# Designing a minibinder against a protein-tyrosine-phosphatase

The target is a protein-tyrosine-phosphatase from Pseudomonadota.

Target sequence: MLERILIVCIGNICRSPSAQALMSEALSHDKRTVRIDSAGLAARVGLPMEPTARAVLLEHRHRPPTHRACQLERSMLQQADLVLVMERQHLDSIYRIAPEARGKTFLLGKWQDEAEIQDPFRRDRTAFEQAYRQIRTAVEAWTVRLSH

Starting binder sequence: DFFDEFDEEEEERIFRFLRRVSNQLSYALDILEEKGNRRVFRDIERANDKLREMLLEFLIRSHRR

Co-folded model of the target and the binder:
Amino acid sequence: MLERILIVCIGNICRSPSAQALMSEALSHDKRTVRIDSAGLAARVGLPMEPTARAVLLEHRHRPPTHRACQLERSMLQQADLVLVMERQHLDSIYRIAPEARGKTFLLGKWQDEAEIQDPFRRDRTAFEQAYRQIRTAVEAWTVRLSH
Amino acid sequence: DFFDEFDEEEEERIFRFLRRVSNQLSYALDILEEKGNRRVFRDIERANDKLREMLLEFLIRSHRR
Repeated sequence: MLERILIVCIGNICRSPSAQALMSEALSHDKRTVRIDSAGLAARVGLPMEPTARAVLLEHRHRPPTHRACQLERSMLQQADLVLVMERQHLDSIYRIAPEARGKTFLLGKWQDEAEIQDPFRRDRTAFEQAYRQIRTAVEAWTVRLSH
Repeated sequence: DFFDEFDEEEEERIFRFLRRVSNQLSYALDILEEKGNRRVFRDIERANDKLREMLLEFLIRSHRR
């Protein structure tokens, strides 16, 4: 039933690829295979993970896979079983693209009292660290609930 | 638990049915946002929000099995 999770941010270079990497890692030993994808509402198509975001993941001992930013399309929303976004205004953007996605779209920070995860792009290292820690906490809460 | 009495095929059928109901409410909300009574919009939105929470719980519980 849960086979595909789609994680969405704006550029698909900082937040959503980090969340994708962490969630894929956390679910890699799960009995059921779940495909974790990410896309951007206004993607920087073809670019790899933002270097500072990637560096933060490596310093926290993750091994993020190769990433290329891709533009969110309605078909991706239709194919996903669960859609996770960073900010409340991202919800509105999803609903405009695919009204039918409303019933399966939630904030990544749902389990932290619907916390939003702000865009660290073009900010200092501290902003990237904060975003990483929020993403890690949110992903852990999702994956604990999905695990046996 | 509600799901303890249903097998996996029955659970999937119920889930898919309720997902379709949620989709129809979402289309109705789209129309109501433009032309409907704000109270009607809010009432349907609240009902759909409860349905999305229930669907998420179904999805999580189904995955654990």

All structures here, and all verdicts on whether binding rises, falls or holds, are computed rather than measured.

## Trial 1: N48H

Q: How would you describe the impact of N48H on binding?

A: Positive, according to the prediction. On the binder's second helix, N48 only grazes target R102, whereas histidine rests against it. The flat ring plausibly offers the arginine a broader surface. On the first helix, binder R19 also gains a hydrogen bond to the backbone of target G103. This variant becomes the running best.

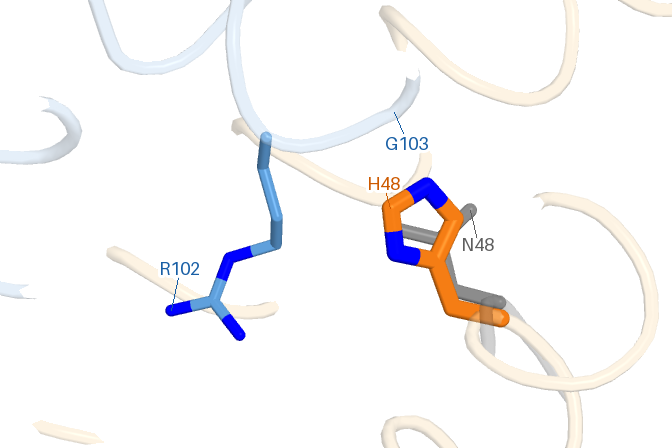
N48H beside target R102 and G103, with the old side chain in gray, the new one in orange and target residues in blue. Only one of the repeated predictions is pictured each time, with dashes for its possible hydrogen bonds; the text follows the consensus of the predictions, so the two can differ.

## Trial 2: F15A/S26H

Q: Is the F15A/S26H variant worth synthesizing if my goal is tighter binding?

A: No, it is predicted to bind far worse. Both replacements lie on the first helix. Alanine gives up the contact that F15 makes with target M1, while H26 keeps the serine's contact with target R102 and adds P99. Lost hydrophobic contact, crowding by the histidine, or both could be responsible.

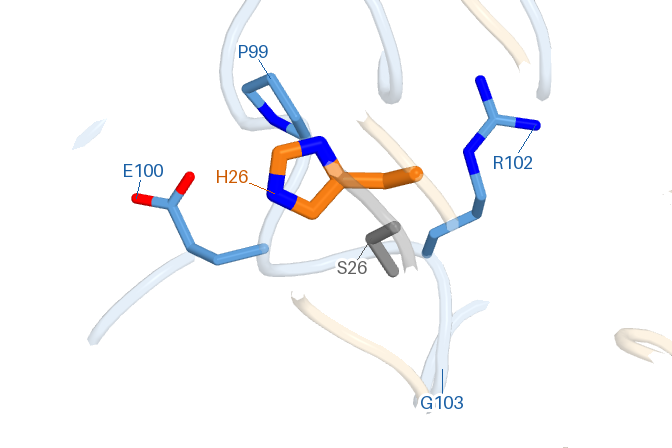
S26H with target P99, E100, R102 and G103.

## Trial 3: E45M/R52D

Q: Would swapping the running best for the E45M/R52D variant improve our hit against the target?

A: No, the prediction is a large setback. On the second helix, methionine cannot form E45's salt bridge to target R102. Binder R52 hydrogen-bonds to the backbone of target R102 and T105 and lies against G103 and F106, but aspartate keeps only G103. It is short and cannot donate to backbone carbonyls, which may matter, though the cost cannot be divided between the replacements.

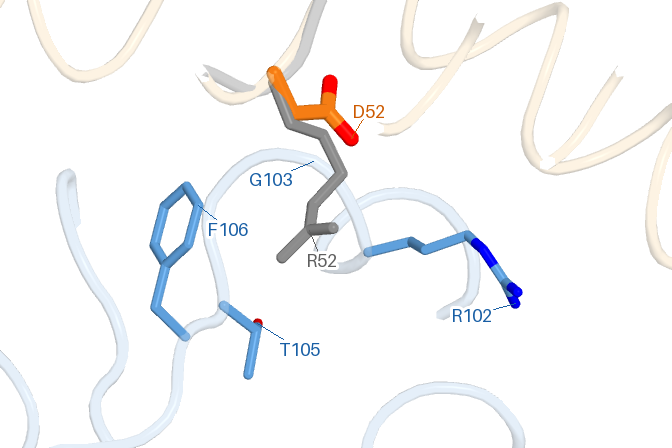
R52D with target R102, G103, T105 and F106.

## Trial 4: Y27L/L59M

Q: Is the effect of Y27L/L59M on affinity positive, negative, or null?

A: Null, as modelled. On the first helix, leucine loses Y27's hydrogen bonds to target R74 and E100 and only brushes P99. On the second, M59 keeps the leucine's contacts with target M1 and L2 and extends to D81 and L82. The replacements may offset each other, or neither may matter much. The running best stands.

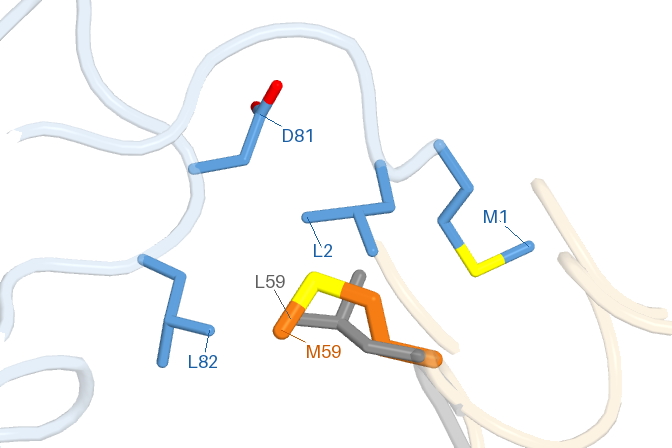
L59M with target M1, L2, D81 and L82.

## Trial 5: H63N/R64T

Q: Is the H63N/R64T variant predicted to bind the target more strongly?

A: No, it is expected to bind more weakly. At the end of the second helix, H63 nestles among target L2, R32 and L146 and hydrogen-bonds to target D30 and R32. Asparagine retains L2 and bonds to the L146 backbone instead. T64 trades the arginine's hold on target R145, L146 and S147 for H148 alone. The shorter side chains probably anchor this end less well.

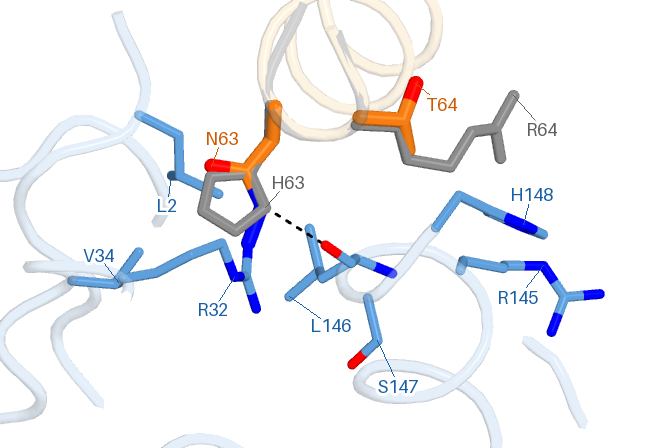
H63N/R64T with target L2, R32, V34 and R145 through H148.

## Trial 6: L59M

Q: True or false: L59M would boost the binder's affinity for the target.

A: False; predicted affinity stays level. Leucine sits against target M1 and L2, while methionine here makes only light contact with them and D81. Either hydrophobic side chain seems to serve. Since L59M is neutral alone, it probably hides no large penalty from Y27L in trial 4.

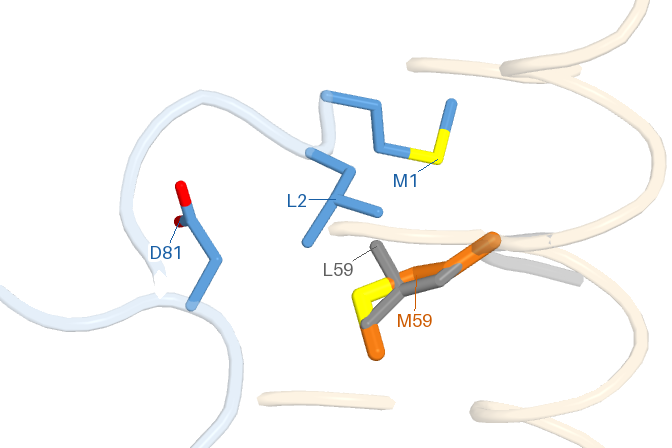
L59M with target M1, L2 and D81.

## Trial 7: R19Y/N23Y

Q: How would you describe the impact of R19Y/N23Y on binding?

A: Most likely negative, the model indicates. On the first helix, R19 lies along target K104 and hydrogen-bonds to the G103 backbone; tyrosine loses the bond and scarcely reaches K104. Y23 makes fuller contact with target E100 than asparagine does. Rigid rings may suit this charged edge poorly, but neither replacement is tested alone.

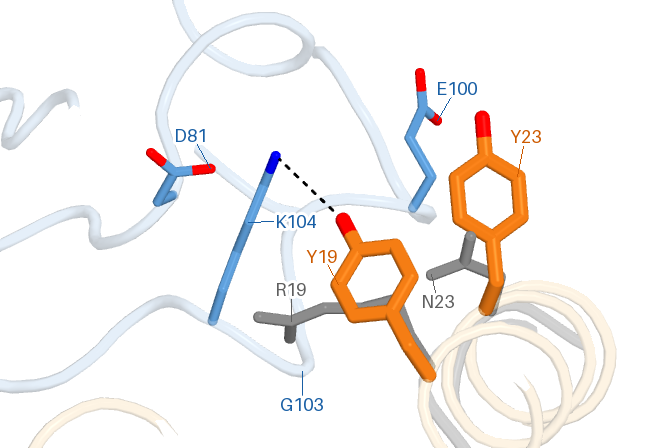
R19Y/N23Y with target D81, E100, G103 and K104.

## Trial 8: L56F

Q: Is the L56F variant worth synthesizing if my goal is tighter binding?

A: No, its computed binding is much worse. On the second helix, L56 fits among target F106, K110, W111 and W142. Phenylalanine keeps the aromatic neighbors but exchanges K110 for L82, and binder R19 and R64 lose contacts elsewhere. The likely explanation is a pocket sized for leucine, where a larger ring shifts the binder.

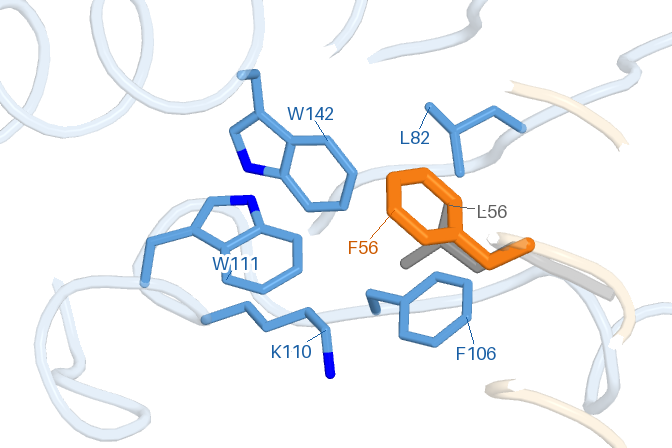
L56F with target L82, F106, K110, W111 and W142.

## Trial 9: E53D

Q: Would swapping the running best for the E53D variant improve our hit against the target?

A: No, it is predicted to be a lateral change. Aspartate is a carbon shorter than glutamate, yet still forms the salt bridge from the second helix to target K110. The flexible lysine can presumably reach either acid.

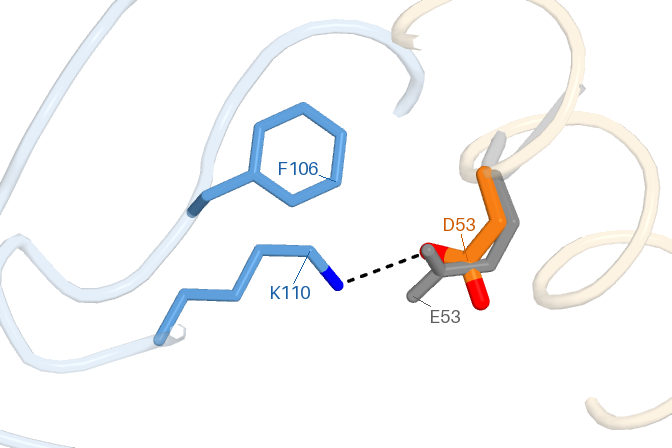
E53D with target F106 and K110.

## Trial 10: F58W

Q: Is the effect of F58W on affinity positive, negative, or null?

A: The computed effect is null. F58, on the second helix, leans on target M1, while tryptophan finds no lasting partner on the target. This contact at the tip of the target's chain appears to contribute little.

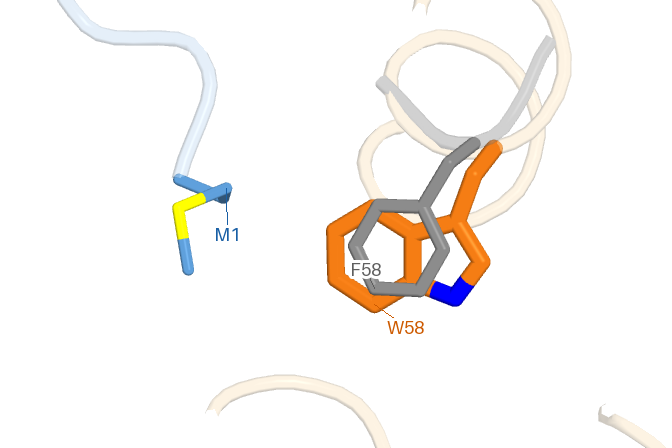
F58W with target M1.

## Trial 11: E12Q/E53K

Q: Is the E12Q/E53K variant predicted to bind the target more strongly?

A: No, it appears comparable in the model. Q12, on the first helix, touches target M1 just as glutamate does. K53 replaces the salt bridge to target K110 with a pairing of positive charges. That might seem costly, but lysines can bend apart into water. Unless E12Q compensates, the bridge is dispensable.

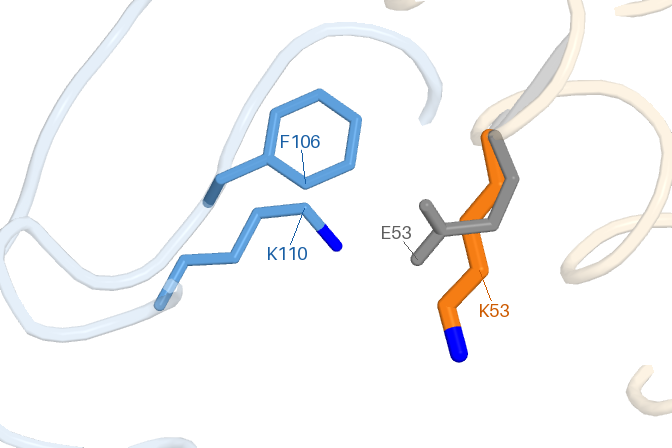
E53K with target F106 and K110.

## Trial 12: H63G

Q: True or false: H63G would boost the binder's affinity for the target.

A: False; predicted affinity goes down. Glycine loses the histidine's contacts with target L2 and L146 and its hydrogen bonds to target D30 and R32, leaving only a faint touch on R32. Binder R64 and R65 also lose contacts. This lone replacement supports H63 as an anchor, although glycine may also loosen the helix end.

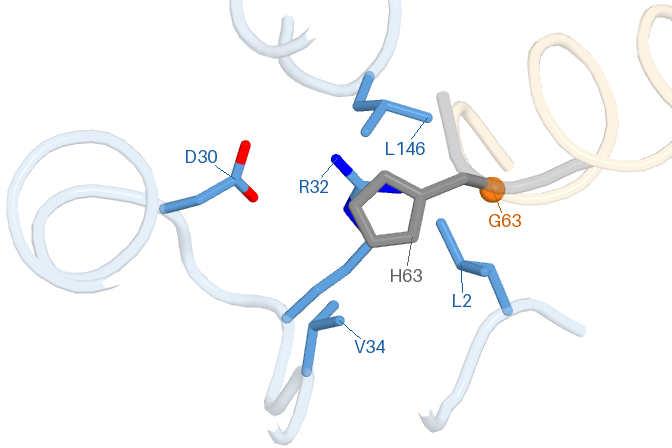
H63G with target L2, D30, R32, V34 and L146.

## Trial 13: S26G/S62H

Q: How would you describe the impact of S26G/S62H on binding?

A: Positive, by the prediction. On the first helix, S26 rests on target R102, whereas glycine only skims P99 and R102. On the second, H62 settles against target M1, which serine hardly reaches, and binder R64 gains contact with target R145. Extra room at 26 or extra surface at 62 could explain the gain, which comes despite binder R19 and R52 losing hydrogen bonds. Both replacements join N48H in the running best.

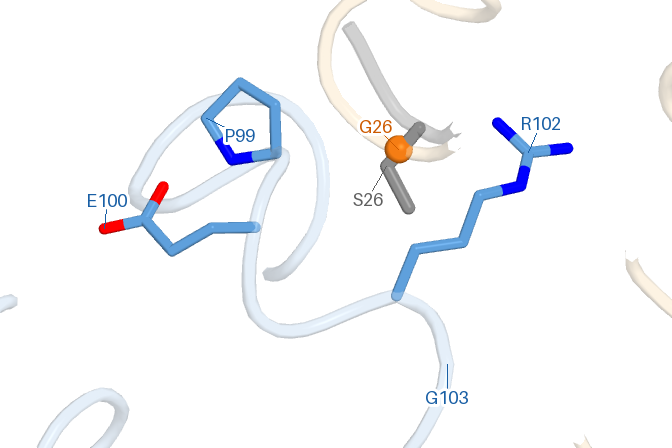
S26G with target P99, E100, R102 and G103.

## Trial 14: F15A/R52G

Q: Is the F15A/R52G variant worth synthesizing if my goal is tighter binding?

A: No, the model expects it to bind worse. A15 keeps just a trace of the phenylalanine's contact with target M1. G52 loses the arginine's hydrogen bond to the target T105 backbone and most of its contact with G103 and F106. Each position also figures in an earlier paired setback, so both remain suspects.

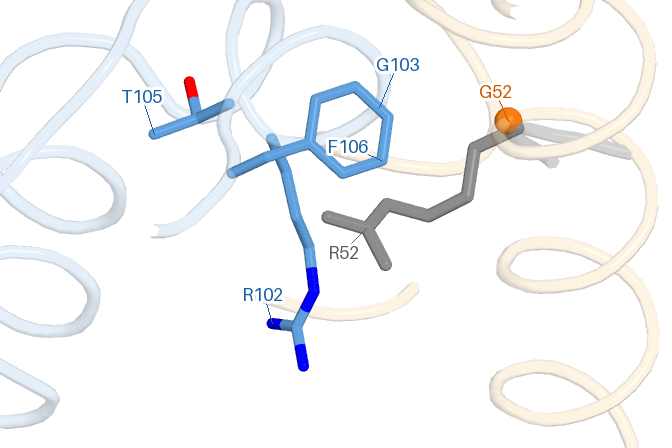
R52G with target R102, G103, T105 and F106.

## Trial 15: R16K/Q24N

Q: Would swapping the running best for the R16K/Q24N variant improve our hit against the target?

A: No, the computed result is a sideways move. Neither of these first-helix positions engages the target consistently, before or after. Both replacements also preserve charge and polarity, so there is presumably little to disturb.

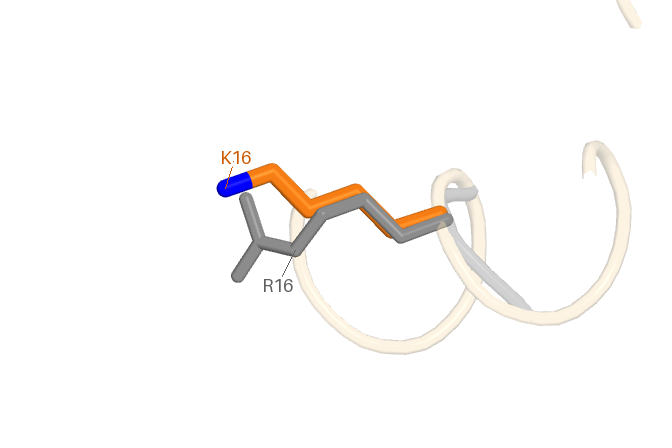
R16K, with no target residue near enough to draw.

## Trial 16: R52K

Q: Is the effect of R52K on affinity positive, negative, or null?

A: Null, in the prediction. Lysine preserves the arginine's contacts with target G103 and F106 and its bond to the T105 backbone, and adds a bond to the R102 backbone. Set beside aspartate and glycine, this suggests that the site favors a long side chain with a positive, hydrogen-donating tip. The running best keeps R52.

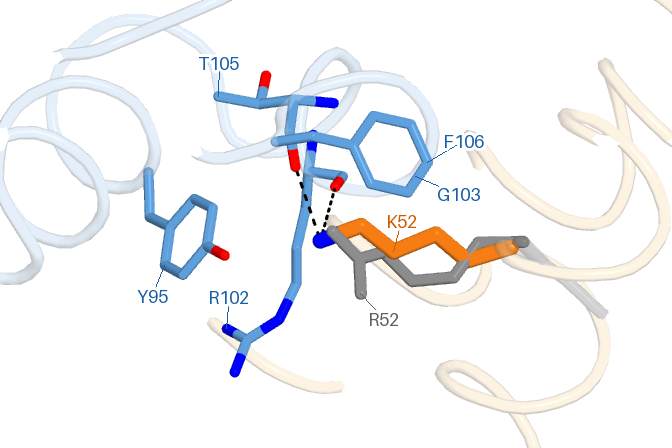
R52K with target Y95, R102, G103, T105 and F106.

## Trial 17: R52K/R65Q

Q: Is the R52K/R65Q variant predicted to bind the target more strongly?

A: No, modelled binding is about the same. K52 makes the same contacts as in trial 16. At the binder's tail, both R65 and Q65 only glance off target R32. With R52K neutral alone, the terminal arginine seems to matter little.

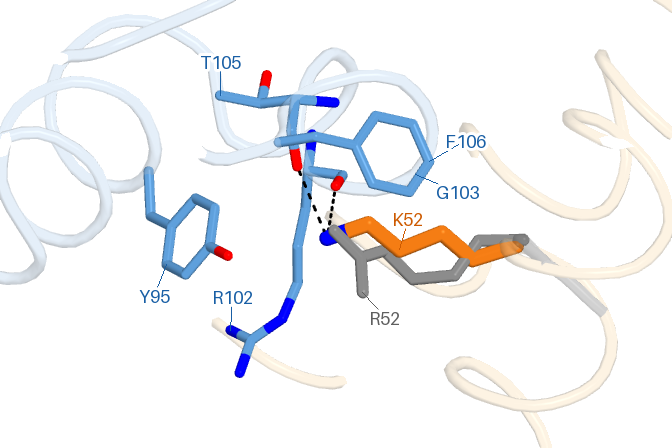
R52K with target Y95, R102, G103, T105 and F106.

## Trial 18: E11Q/R16K

Q: True or false: E11Q/R16K would boost the binder's affinity for the target.

A: False; affinity is expected to hold steady. Neither first-helix position keeps up a contact with the target in either form. Removing the charge at 11 probably occurs too far from the target to register, and the running best is unchanged.

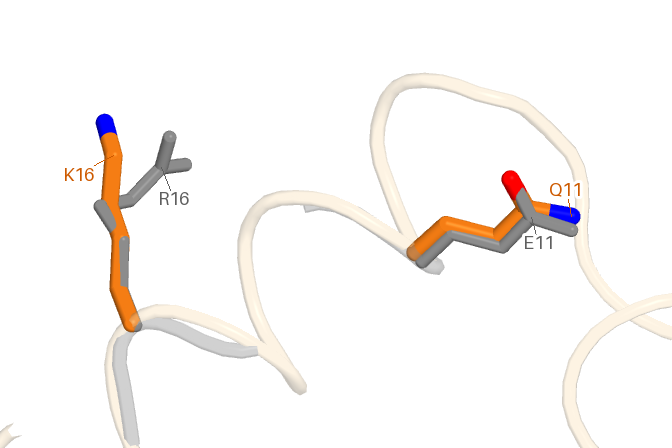
E11Q/R16K, with no target residue near enough to draw.

## The resulting design

The best design overall carries S26G/N48H/S62H. It is predicted to bind far better than the starting binder, and its interface is modelled with confidence.

Final binder sequence: DFFDEFDEEEEERIFRFLRRVSNQLGYALDILEEKGNRRVFRDIERAHDKLREMLLEFLIRHHRR

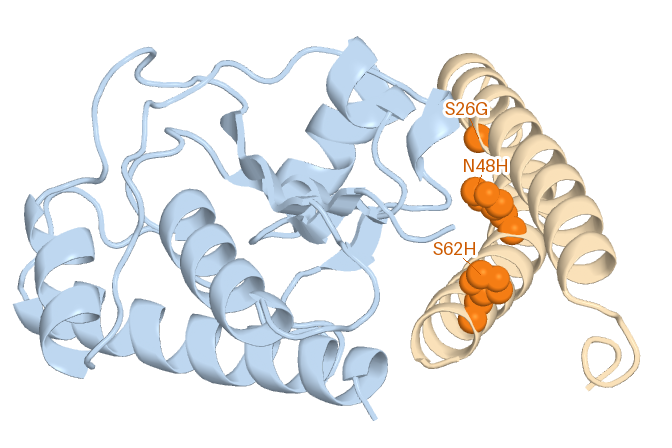
The final complex, with the target in pale blue, the binder in pale orange and the side chains that differ from the start as orange spheres.

## What this target wants from a binder

The predictions favor an interface carried mainly by the binder's second helix. They call for leucine at 56, in the pocket formed by target F106, K110, W111 and W142, and histidine at 63, among target L2, D30, R32 and L146. They also favor histidine at 48 against target R102, and arginine or lysine at 52, reaching the target backbone around T105. Glycine at 26 and histidine at 62 are favored as a pair.

On the evidence of paired replacements only, binder F15, R19, N23, E45 and R64 are safest left alone. Position 59 accepts leucine or methionine, and the replacements tried at 11, 12, 16, 24, 27, 53, 58 and 65 barely move predicted binding.

The predictions argue most directly against phenylalanine at 56 and glycine at 63. Less directly, they discourage short side chains at 52 and a bulky one at 26.